How does a small protein hold a surface that is greasy in the middle and charged around the edge? That is the problem posed by this site on a STAS/SEC14 domain-containing protein from an unclassified Hymenobacter. Its exposed helices offer aromatic and aliphatic side chains for burial, but acids, amides, a histidine and an arginine sit among them, and each polar group left without a partner is a cost. The binder is an 88-residue helical minibinder. Every structure here is a computer model and every binding effect a prediction scored from such models, so whether any design really binds is unknown.

Target sequence: MIFTRKSLYLQYHEPLKLLRWQWQGPLSQARFEEAFQELLFITLHYDVQRWMADTRGLPPLGPQEQAWLSEEWLPEFGLNTAVHHLALILPDSLHNQLILETALHEAHQYDCGLIQFFNCAPAALDWLTRSPDEAELLERQWQLSVGARKQVA
Starting binder sequence: MKRKVRRELYRAFRDVVREYEKENPDGPDVLDFLGVFAYPDFLRFIRDPDAVKEQARETVSDAFGGEEFEFLLDAVFDALKEVFRRNQ

Structure prediction before any mutation:
């Protein structure tokens, strides 16, 4: 299932309880907090177990977003969700990469299970899925839906 | 009280919304309803549940038409109040 929120493209694959997301649009502290609160509730609603964060489209994070992510959001995510595999596709900028790596290093203390970094979506999907065919299907569905939306915008 | 109660509030919210979705497969998209609730509103609920419910009702009514989510909103807030009662 592919769907869109204000700041997010999302894919949910029920057989694996896998949630993939990618940022869309401008960044502000309010939009960042709103999007991450939605991610938390969606993760709880579907009992998500496998998380794929595609941060390649994420605008530069400021100190307020970094502090809120580490101090407010991450503890609630780690303590309240059943996520046991977290794949992060590294962001385009070194700035955001350092921020996200720092936050995920802190996430180890919340027992989020296995956390891995990747350079591309196919590699992350190979790690998160049970077969190459399942990984290819999910990436194809994403590209046919989200890829088409980005070309029109 | 803070973390334990918040965890129970998140679970109560999730369970009500999932049950509503199962009972109403042709109903409104519950993902739009999830976007109404922010983390700070749950913390404020402990202090003033009536104010939080009224704020949520106004937001839902403005965005989606109030009738579509009024039953869900009432069910959610009833479940949240029960969690609060149990954790005095």
């Amino acid at each position: 299932m592919i769907f869109t929120r204000k700041s997010l493209y999302l894919q949910y694959h029920e057989p694996l309880k896998l949630l993939r997301w990618q940022w869309q649009g401008p960044l502000s502290q309010a939009r960042f907090e709103e999007a991450f609160q939605e991610l938390l509730f969606i993760t709880l609603h579907y009992d998500v177990q496998r998380w794929m964060a595609d941060t390649r489209g994420l605008p530069p994070l400021g100190p307020q977003e970094q502090a809120w992510l580490s101090e407010e959001w991450l503890p609630e995510f780690g303590l309240n969700t059943a996520v046991h595999h977290l794949a992060l596709i590294l962001p385009d900028s070194l700035h955001n990469q350092l921020i996200l790596e720092t936050a995920l290093h802190e996430a180890h203390q919340y027992d989020c299970g296995l956390i891995q970094f990747f350079n591309c979506a196919p590699a992350a999907l190979d790690w998160l899925t049970r077969s190459p065919d399942e990984a290819e299907l999910l990436e194809r569905q994403w590209q046919l839906s989200v890829g088409a939306r980005k070309q029109v915008a | 009280m803070k973390r334990k109660v918040r965890r129970e509030l998140y679970r109560a919210f999730r369970d009500v919304v999932r049950e509503y979705e199962k009972e109403n497969p042709d109903g409104p998209d519950v993902l739009d309803f999830l976007g109404v609730f922010a983390y700070p509103d749950f913390l404020r609920f402990i202090r003033d549940p009536d104010a939080v419910k009224e704020q949520a009702r106004e937001t839902v009514s403005d965005a989606f038409g109030g009738e579509e989510f009024e039953f869900l909103l009432d069910a959610v807030f009833d479940a949240l109040k029960e969690v609060f009662r149990r954790n005095q």

On the target, F41, L40, L44 and L79 supply much of the grease; E38, E72, E76 and D47 supply negative charge; R5 is positive; Q37, H45 and N80 are polar. The starting binder has no confidently modelled pose, so its contacts cannot be read at the outset. It is the first parent, and a variant replaces the parent only when predicted to bind better.

Is the L31F/F37Y/A38I variant predicted to strengthen or weaken binding to the target? Predicted to weaken it, so the parent stays. L31 lies in the binder's second helix, F37 and A38 in the loop after it. All three substitutions add bulk or a hydroxyl group, which may suit a snug surface poorly. Neither parent nor variant has a confident pose, so the contacts cannot settle the reason.

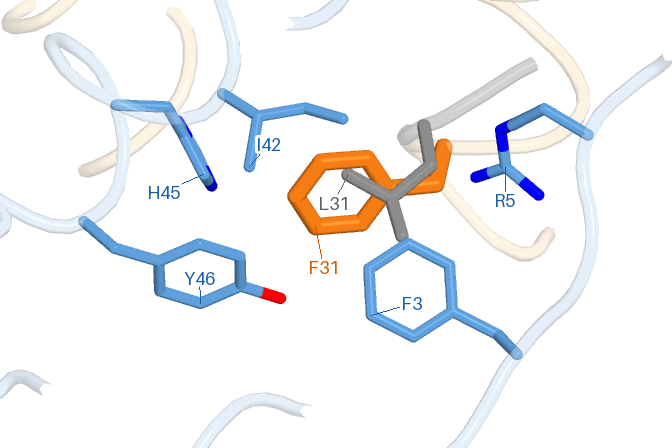
Close-up of L31F, with the old side chain in gray, the new one in orange and the target's F3, R5, I42, H45 and Y46 in blue. Throughout, dashed lines are the polar contacts of just the one model drawn; a bond that most other predictions lack is treated as absent in the text.

Does L34K/G35E render the binder less effective at binding the target? Yes, less effective, by prediction, and the parent is kept. These neighbors in the second helix change from a greasy side chain and no side chain at all to two long, charged ones. Burying charge without a partner is costly, which may be the trouble, though no reliable contacts exist to confirm it.

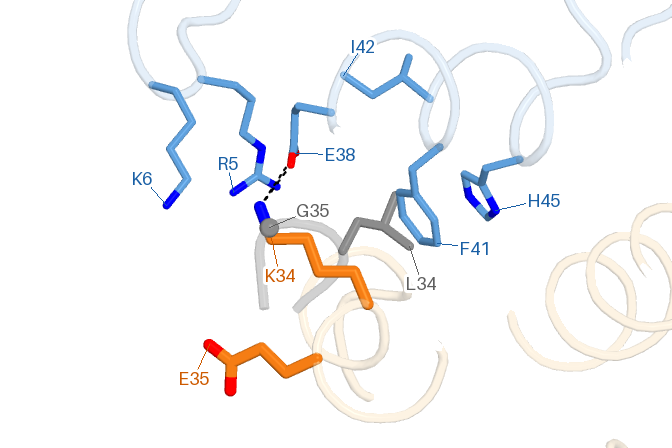
Close-up of L34K and G35E, with the target's R5, K6, E38, F41, I42 and H45.

Tell me plainly whether R3E/E21F helps or harms the binder's binding. It harms, according to the prediction, and the parent is unchanged. Both positions are in the first helix, near opposite ends. One substitution reverses a positive charge; the other swaps an acid for a bulky aromatic. Either change of charge could matter on a surface with so many polar groups, but the pair is tested together and the pose remains unclear.

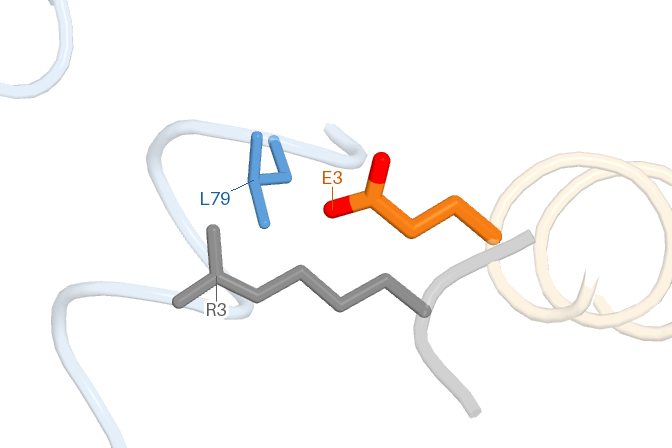
Close-up of R3E, with the target's L79.

After R18K, how well does this binder bind? Probably less well than before, so R18 stays in the parent. This is a gentle substitution in the first helix: the positive charge remains. What goes is arginine's broad, flat head group, which can form more hydrogen bonds than lysine's single amine. That difference is a plausible reason, but with no confident pose it stays a guess.

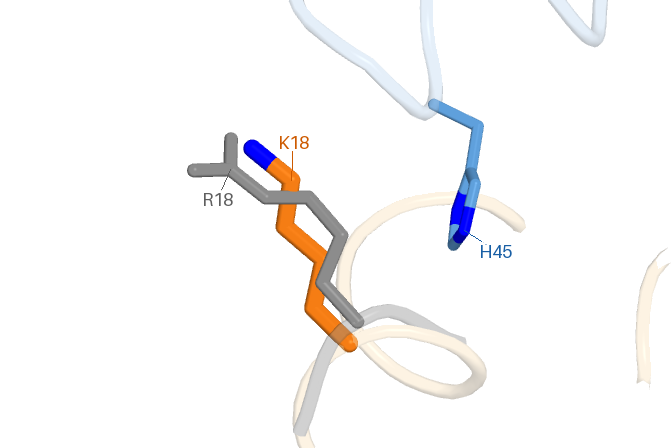
Close-up of R18K, with the target's H45.

What happens to binding in the R18F variant? It likely goes down, and the parent again keeps R18. Phenylalanine offers a flat face for stacking but can neither carry charge nor form side-chain hydrogen bonds. Together with the lysine result, this hints that the position needs arginine's hydrogen-bonding head group, not just its charge or its size. The models show no dependable contact to check that against.

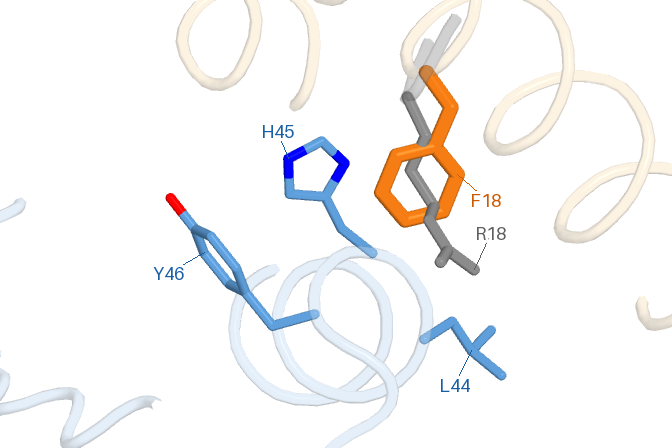
Close-up of R18F, with the target's L44, H45 and Y46.

Would one anticipate the R18L/L31E/D32Q variant to bind the target less well than the parent? Yes, the prediction is for weaker binding, and none of the three is carried forward. Arginine becomes greasy, a greasy leucine becomes acidic, and an aspartate in the second helix loses its charge. The combination upsets both polarity and charge, a likely handicap, but it cannot show which substitution costs most, and no trusted pose helps.

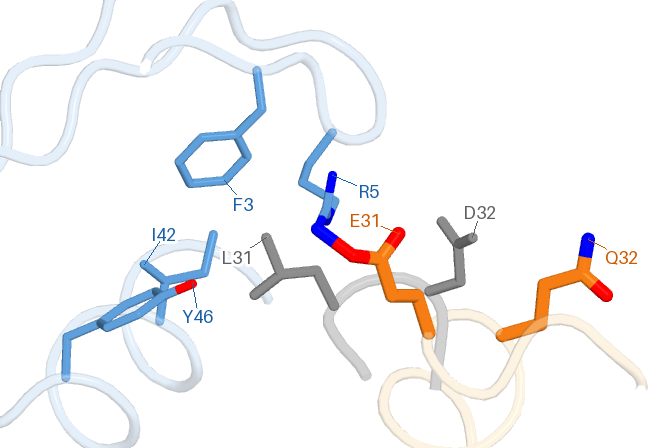
Close-up of L31E and D32Q, with the target's F3, R5, I42 and Y46.

Is the Y10R/V30I variant predicted to strengthen or weaken binding to the target? Predicted to weaken it; the parent stands. Y10, in the first helix, is an aromatic that can both bury its ring and hydrogen-bond through its hydroxyl. Arginine gives up the ring for a charge, perhaps a poor trade beside grease. V30I, in the second helix, adds only one carbon, yet its share of the result is unknown.

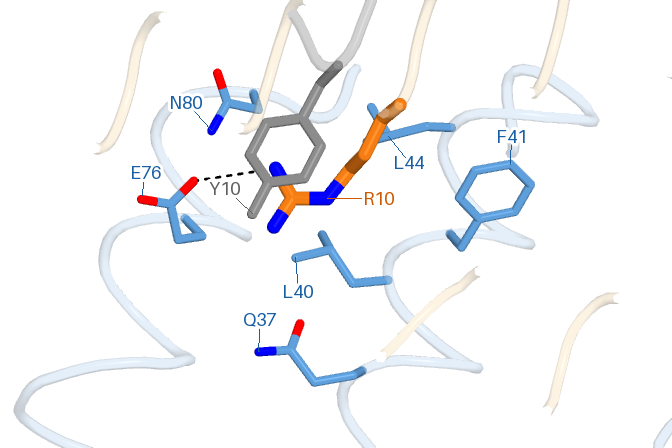
Close-up of Y10R, with the target's Q37, L40, F41, L44, E76 and N80.

Does F37N/Y39W/F42K render the binder less effective at binding the target? Yes, less effective, as modelled, and the parent is retained. F37 is in the loop, while Y39 and F42 are in the third helix. Two aromatics become polar or charged, and the tyrosine becomes a larger aromatic. Losing that much greasy surface at once may well hurt, although the missing pose leaves the individual effects unresolved.

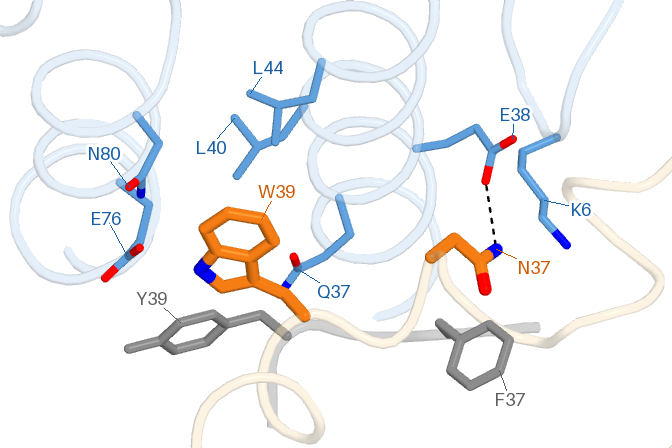
Close-up of Y39W and F37N, with the target's K6, Q37, E38, L40, L44, E76 and N80.

Tell me plainly whether E21D/D32E helps or harms the binder's binding. It harms, the prediction says, and the parent does not change. Both residues keep their negative charge; only their reach differs, one becoming shorter by a carbon and the other longer. If charge alone were enough, little should change, so side-chain length may matter at one or both positions. The contacts are still too uncertain to say.

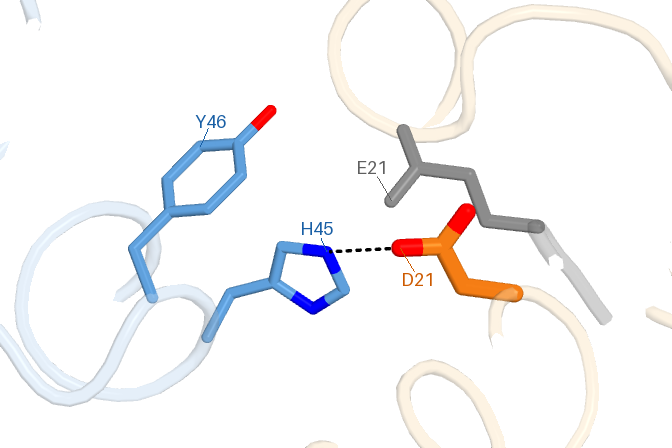
Close-up of E21D, with the target's H45 and Y46.

After G35A/A38S, how well does this binder bind? Probably better than before, and both substitutions pass into a new parent. This parent has a readable pose, in which A35 just grazes the target's E38 and S38 has no lasting contact. Alanine favors a helix more than glycine does, so a steadier second helix may contribute. The contacts themselves are too slight to explain the gain, and the two substitutions are not separated.

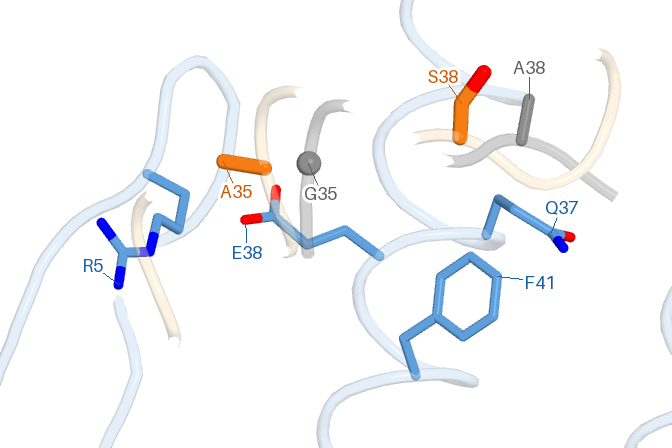
Close-up of G35A and A38S, with the target's R5, Q37, E38 and F41.

What happens to binding in the E21H variant? It likely goes down, and by a large margin, so the parent keeps E21. In the parent, E21 hydrogen-bonds to the target's H45; in the variant, the confident pose is gone altogether. Histidine lacks glutamate's negative charge and differs in shape. Losing the acid that pairs with H45 is a reasonable explanation, and it fits the earlier setbacks here.

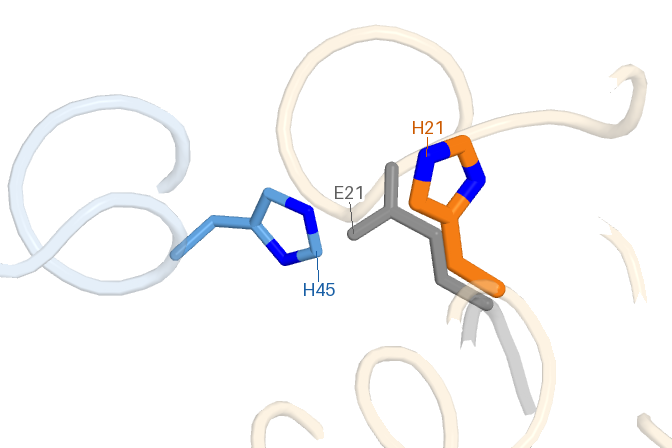
Close-up of E21H, with the variant laid onto the earlier design's pose and the target's H45 shown.

Would one anticipate the R3L/L31W variant to bind the target less well than the parent? Yes, the prediction is for much weaker binding, and the parent is untouched. There, R3 lies against the target's L79, and L31 nestles against F3 and Y46. With both substitutions the confident pose vanishes. Tryptophan is far bulkier than leucine and may not fit, but R3L changes too, so the blame cannot be divided.

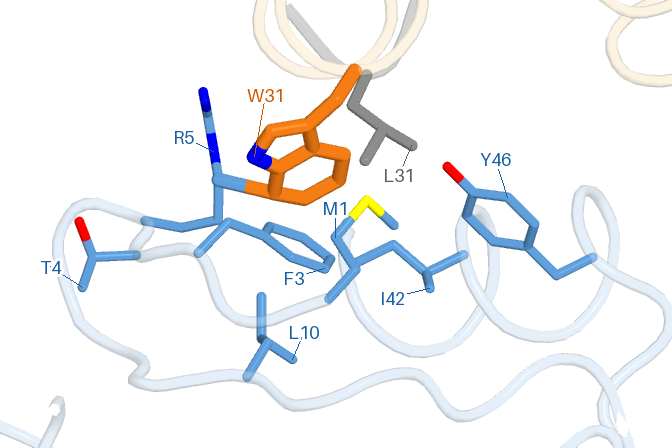
Close-up of L31W, with the target's M1, F3, T4, R5, L10, I42 and Y46.

Is the R7K/Y39I variant predicted to strengthen or weaken binding to the target? Predicted to strengthen it, by a large margin, so both substitutions join the parent. Y39 touches only the target's Q37; I39 reaches Q37, L40, W73 and E76, and its backbone hydrogen-bonds to Q37. K7 makes only light contact with L79 and N80, where R7 rested on N80. Elsewhere R18 gains a hydrogen bond to H45's backbone, and F37 now meets F41. A compact, greasy side chain probably suits position 39, though the substitutions arrive together.

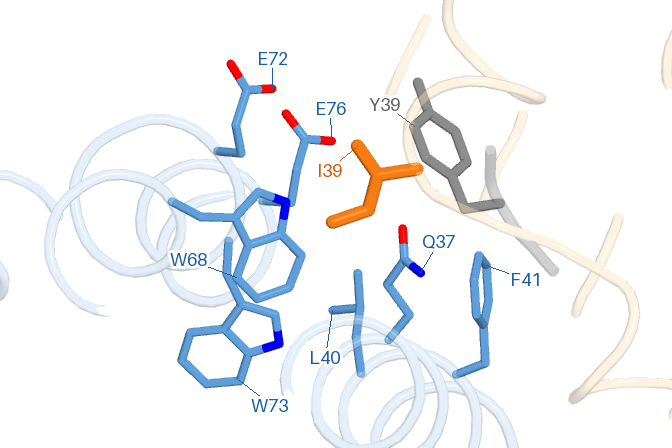
Close-up of Y39I, with the target's Q37, L40, F41, W68, E72, W73 and E76.

Does F84L render the binder less effective at binding the target? No, more effective, by prediction, and L84 enters the parent. Position 84 is in the last helix and has no steady contact with the target before or after. The interface therefore does not explain the gain. Swapping an aromatic for a smaller greasy side chain might help the binder's own packing, but that is only a possibility.

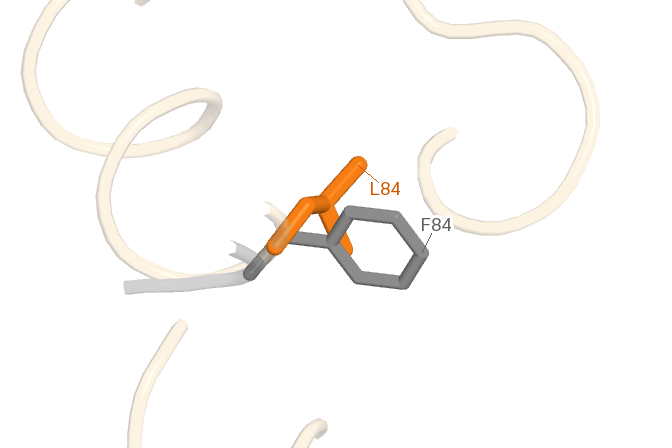
Close-up of F84L, with no target residue close enough to be drawn.

Tell me plainly whether L34K/F37M helps or harms the binder's binding. It harms, and badly, in the prediction; the parent remains. In the parent, L34 is buried against the target's F41 and H45, and F37 also meets F41. The variant has no confident pose. Placing lysine's charge against that greasy patch is a likely cause, in keeping with the earlier L34K trial, while F37M trades an aromatic ring for a flexible chain.

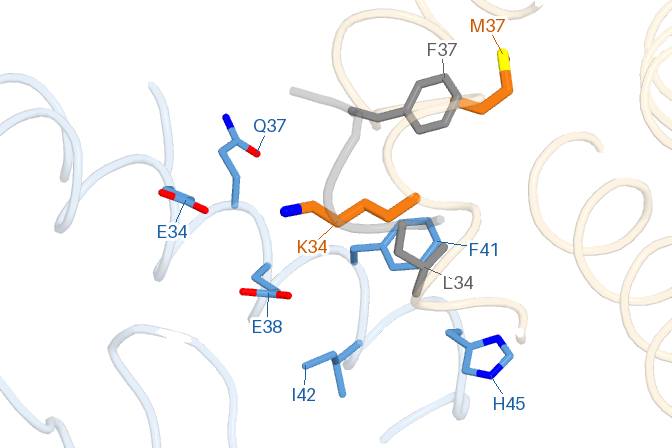
Close-up of L34K and F37M, with the target's E34, Q37, E38, F41, I42 and H45.

After L43K/K53Y/A63R, how well does this binder bind? Probably better than before, and all three substitutions carry forward. L43, in the third helix, has no steady contact in the parent; K43 forms a salt bridge with the target's E72. Opposite charges attract, so this is the most visible candidate reason for the gain. Y53 and R63, both in the fourth helix, make no steady contact with the target, and their separate contributions are untested.

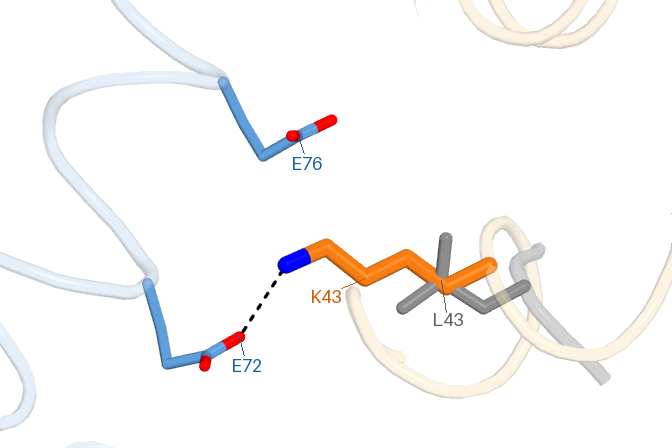
Close-up of L43K, with the target's E72 and E76.

What happens to binding in the R6Y/S38N variant? It likely goes down sharply, and the parent keeps R6 and S38. R6 lies along the target's E76 and forms a salt bridge with it; Y6 merely brushes N80. N38 keeps the same faint contacts with Q37 and F41 as S38. New contacts from Y10 to L40 and F13 to F41 do not appear to compensate. The lost charge pairing is the likeliest reason.

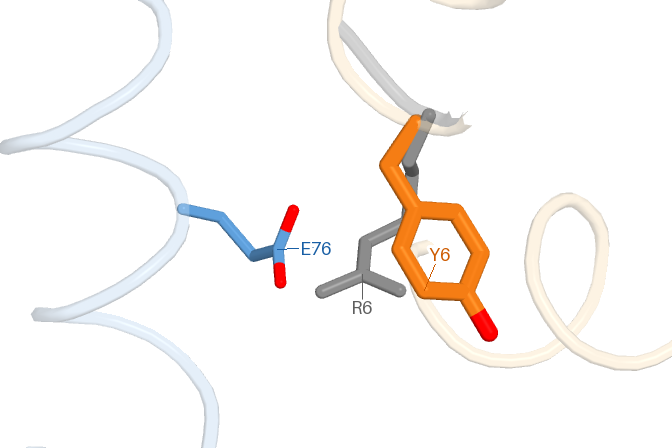
Close-up of R6Y, with the target's E76.

Would one anticipate the R14V/F37W/I39K variant to bind the target less well than the parent? Yes, the prediction is for far weaker binding, and the parent holds. V14 still meets the target's L44 but loses R14's salt bridge with D47. W37 stays against F41. K39 loses every steady contact I39 had, including the backbone hydrogen bond to Q37. Fresh contacts from Y10, F13 and L31 do not seem to make up for it. A charged side chain in a greasy spot probably hurts, as does the lost salt bridge.

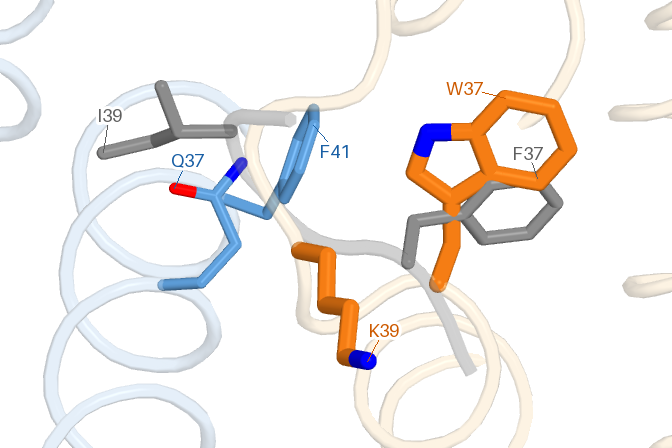
Close-up of I39K and F37W, with the old binder laid onto the new pose and the target's Q37 and F41 shown.

The best design overall is therefore the last parent, carrying R7K, G35A, A38S, Y39I, L43K, K53Y, A63R and F84L. It is predicted to bind far better than the starting binder, through a confidently modelled interface.

Final binder sequence: MKRKVRKELYRAFRDVVREYEKENPDGPDVLDFLAVFSIPDFKRFIRDPDAVYEQARETVSDRFGGEEFEFLLDAVFDALKEVLRRNQ

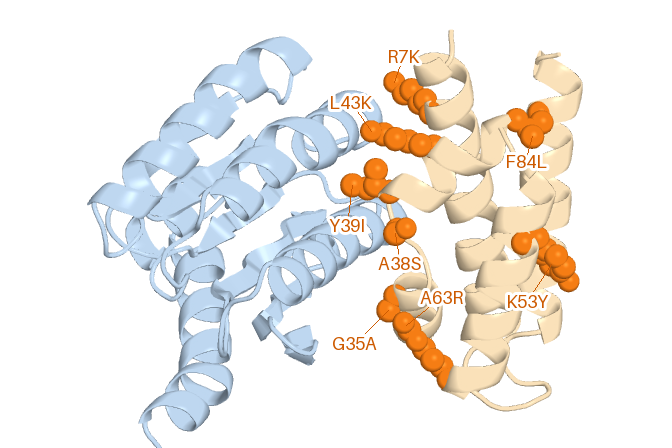
The whole final complex, with the target in pale blue, the binder in pale orange and the side chains that differ from the start as orange spheres.

What does this target want from a binder? The predictions favor a greasy center with charged partners around it. At the center, L34 and F37 cover the target's F41, L31 sits against F3 and Y46, and I39 fills the space among Q37, L40, W73 and E76. Lysine at 34 or 39 appears only in variants predicted to bind less well, as do larger aromatics at 31, though always alongside other substitutions. Y10 both buries its ring and hydrogen-bonds to E76.

Around that center, the predictions favor positive side chains facing the target's acids: R6 toward E76, R14 toward D47 and K43 toward E72. D32 answers R5 with the opposite charge, and E21 hydrogen-bonds to H45. R18 is the best-tested position: lysine and phenylalanine each weaken predicted binding on their own, which favors keeping arginine, whose side chain hydrogen-bonds to H45's backbone. Best avoided, on these predictions, are charge buried against F41, bulk where the fit is close, and the loss of a charged partner. The gains involving positions 35, 38, 53, 63 and 84 are not explained by target contacts, so they offer no firm rule.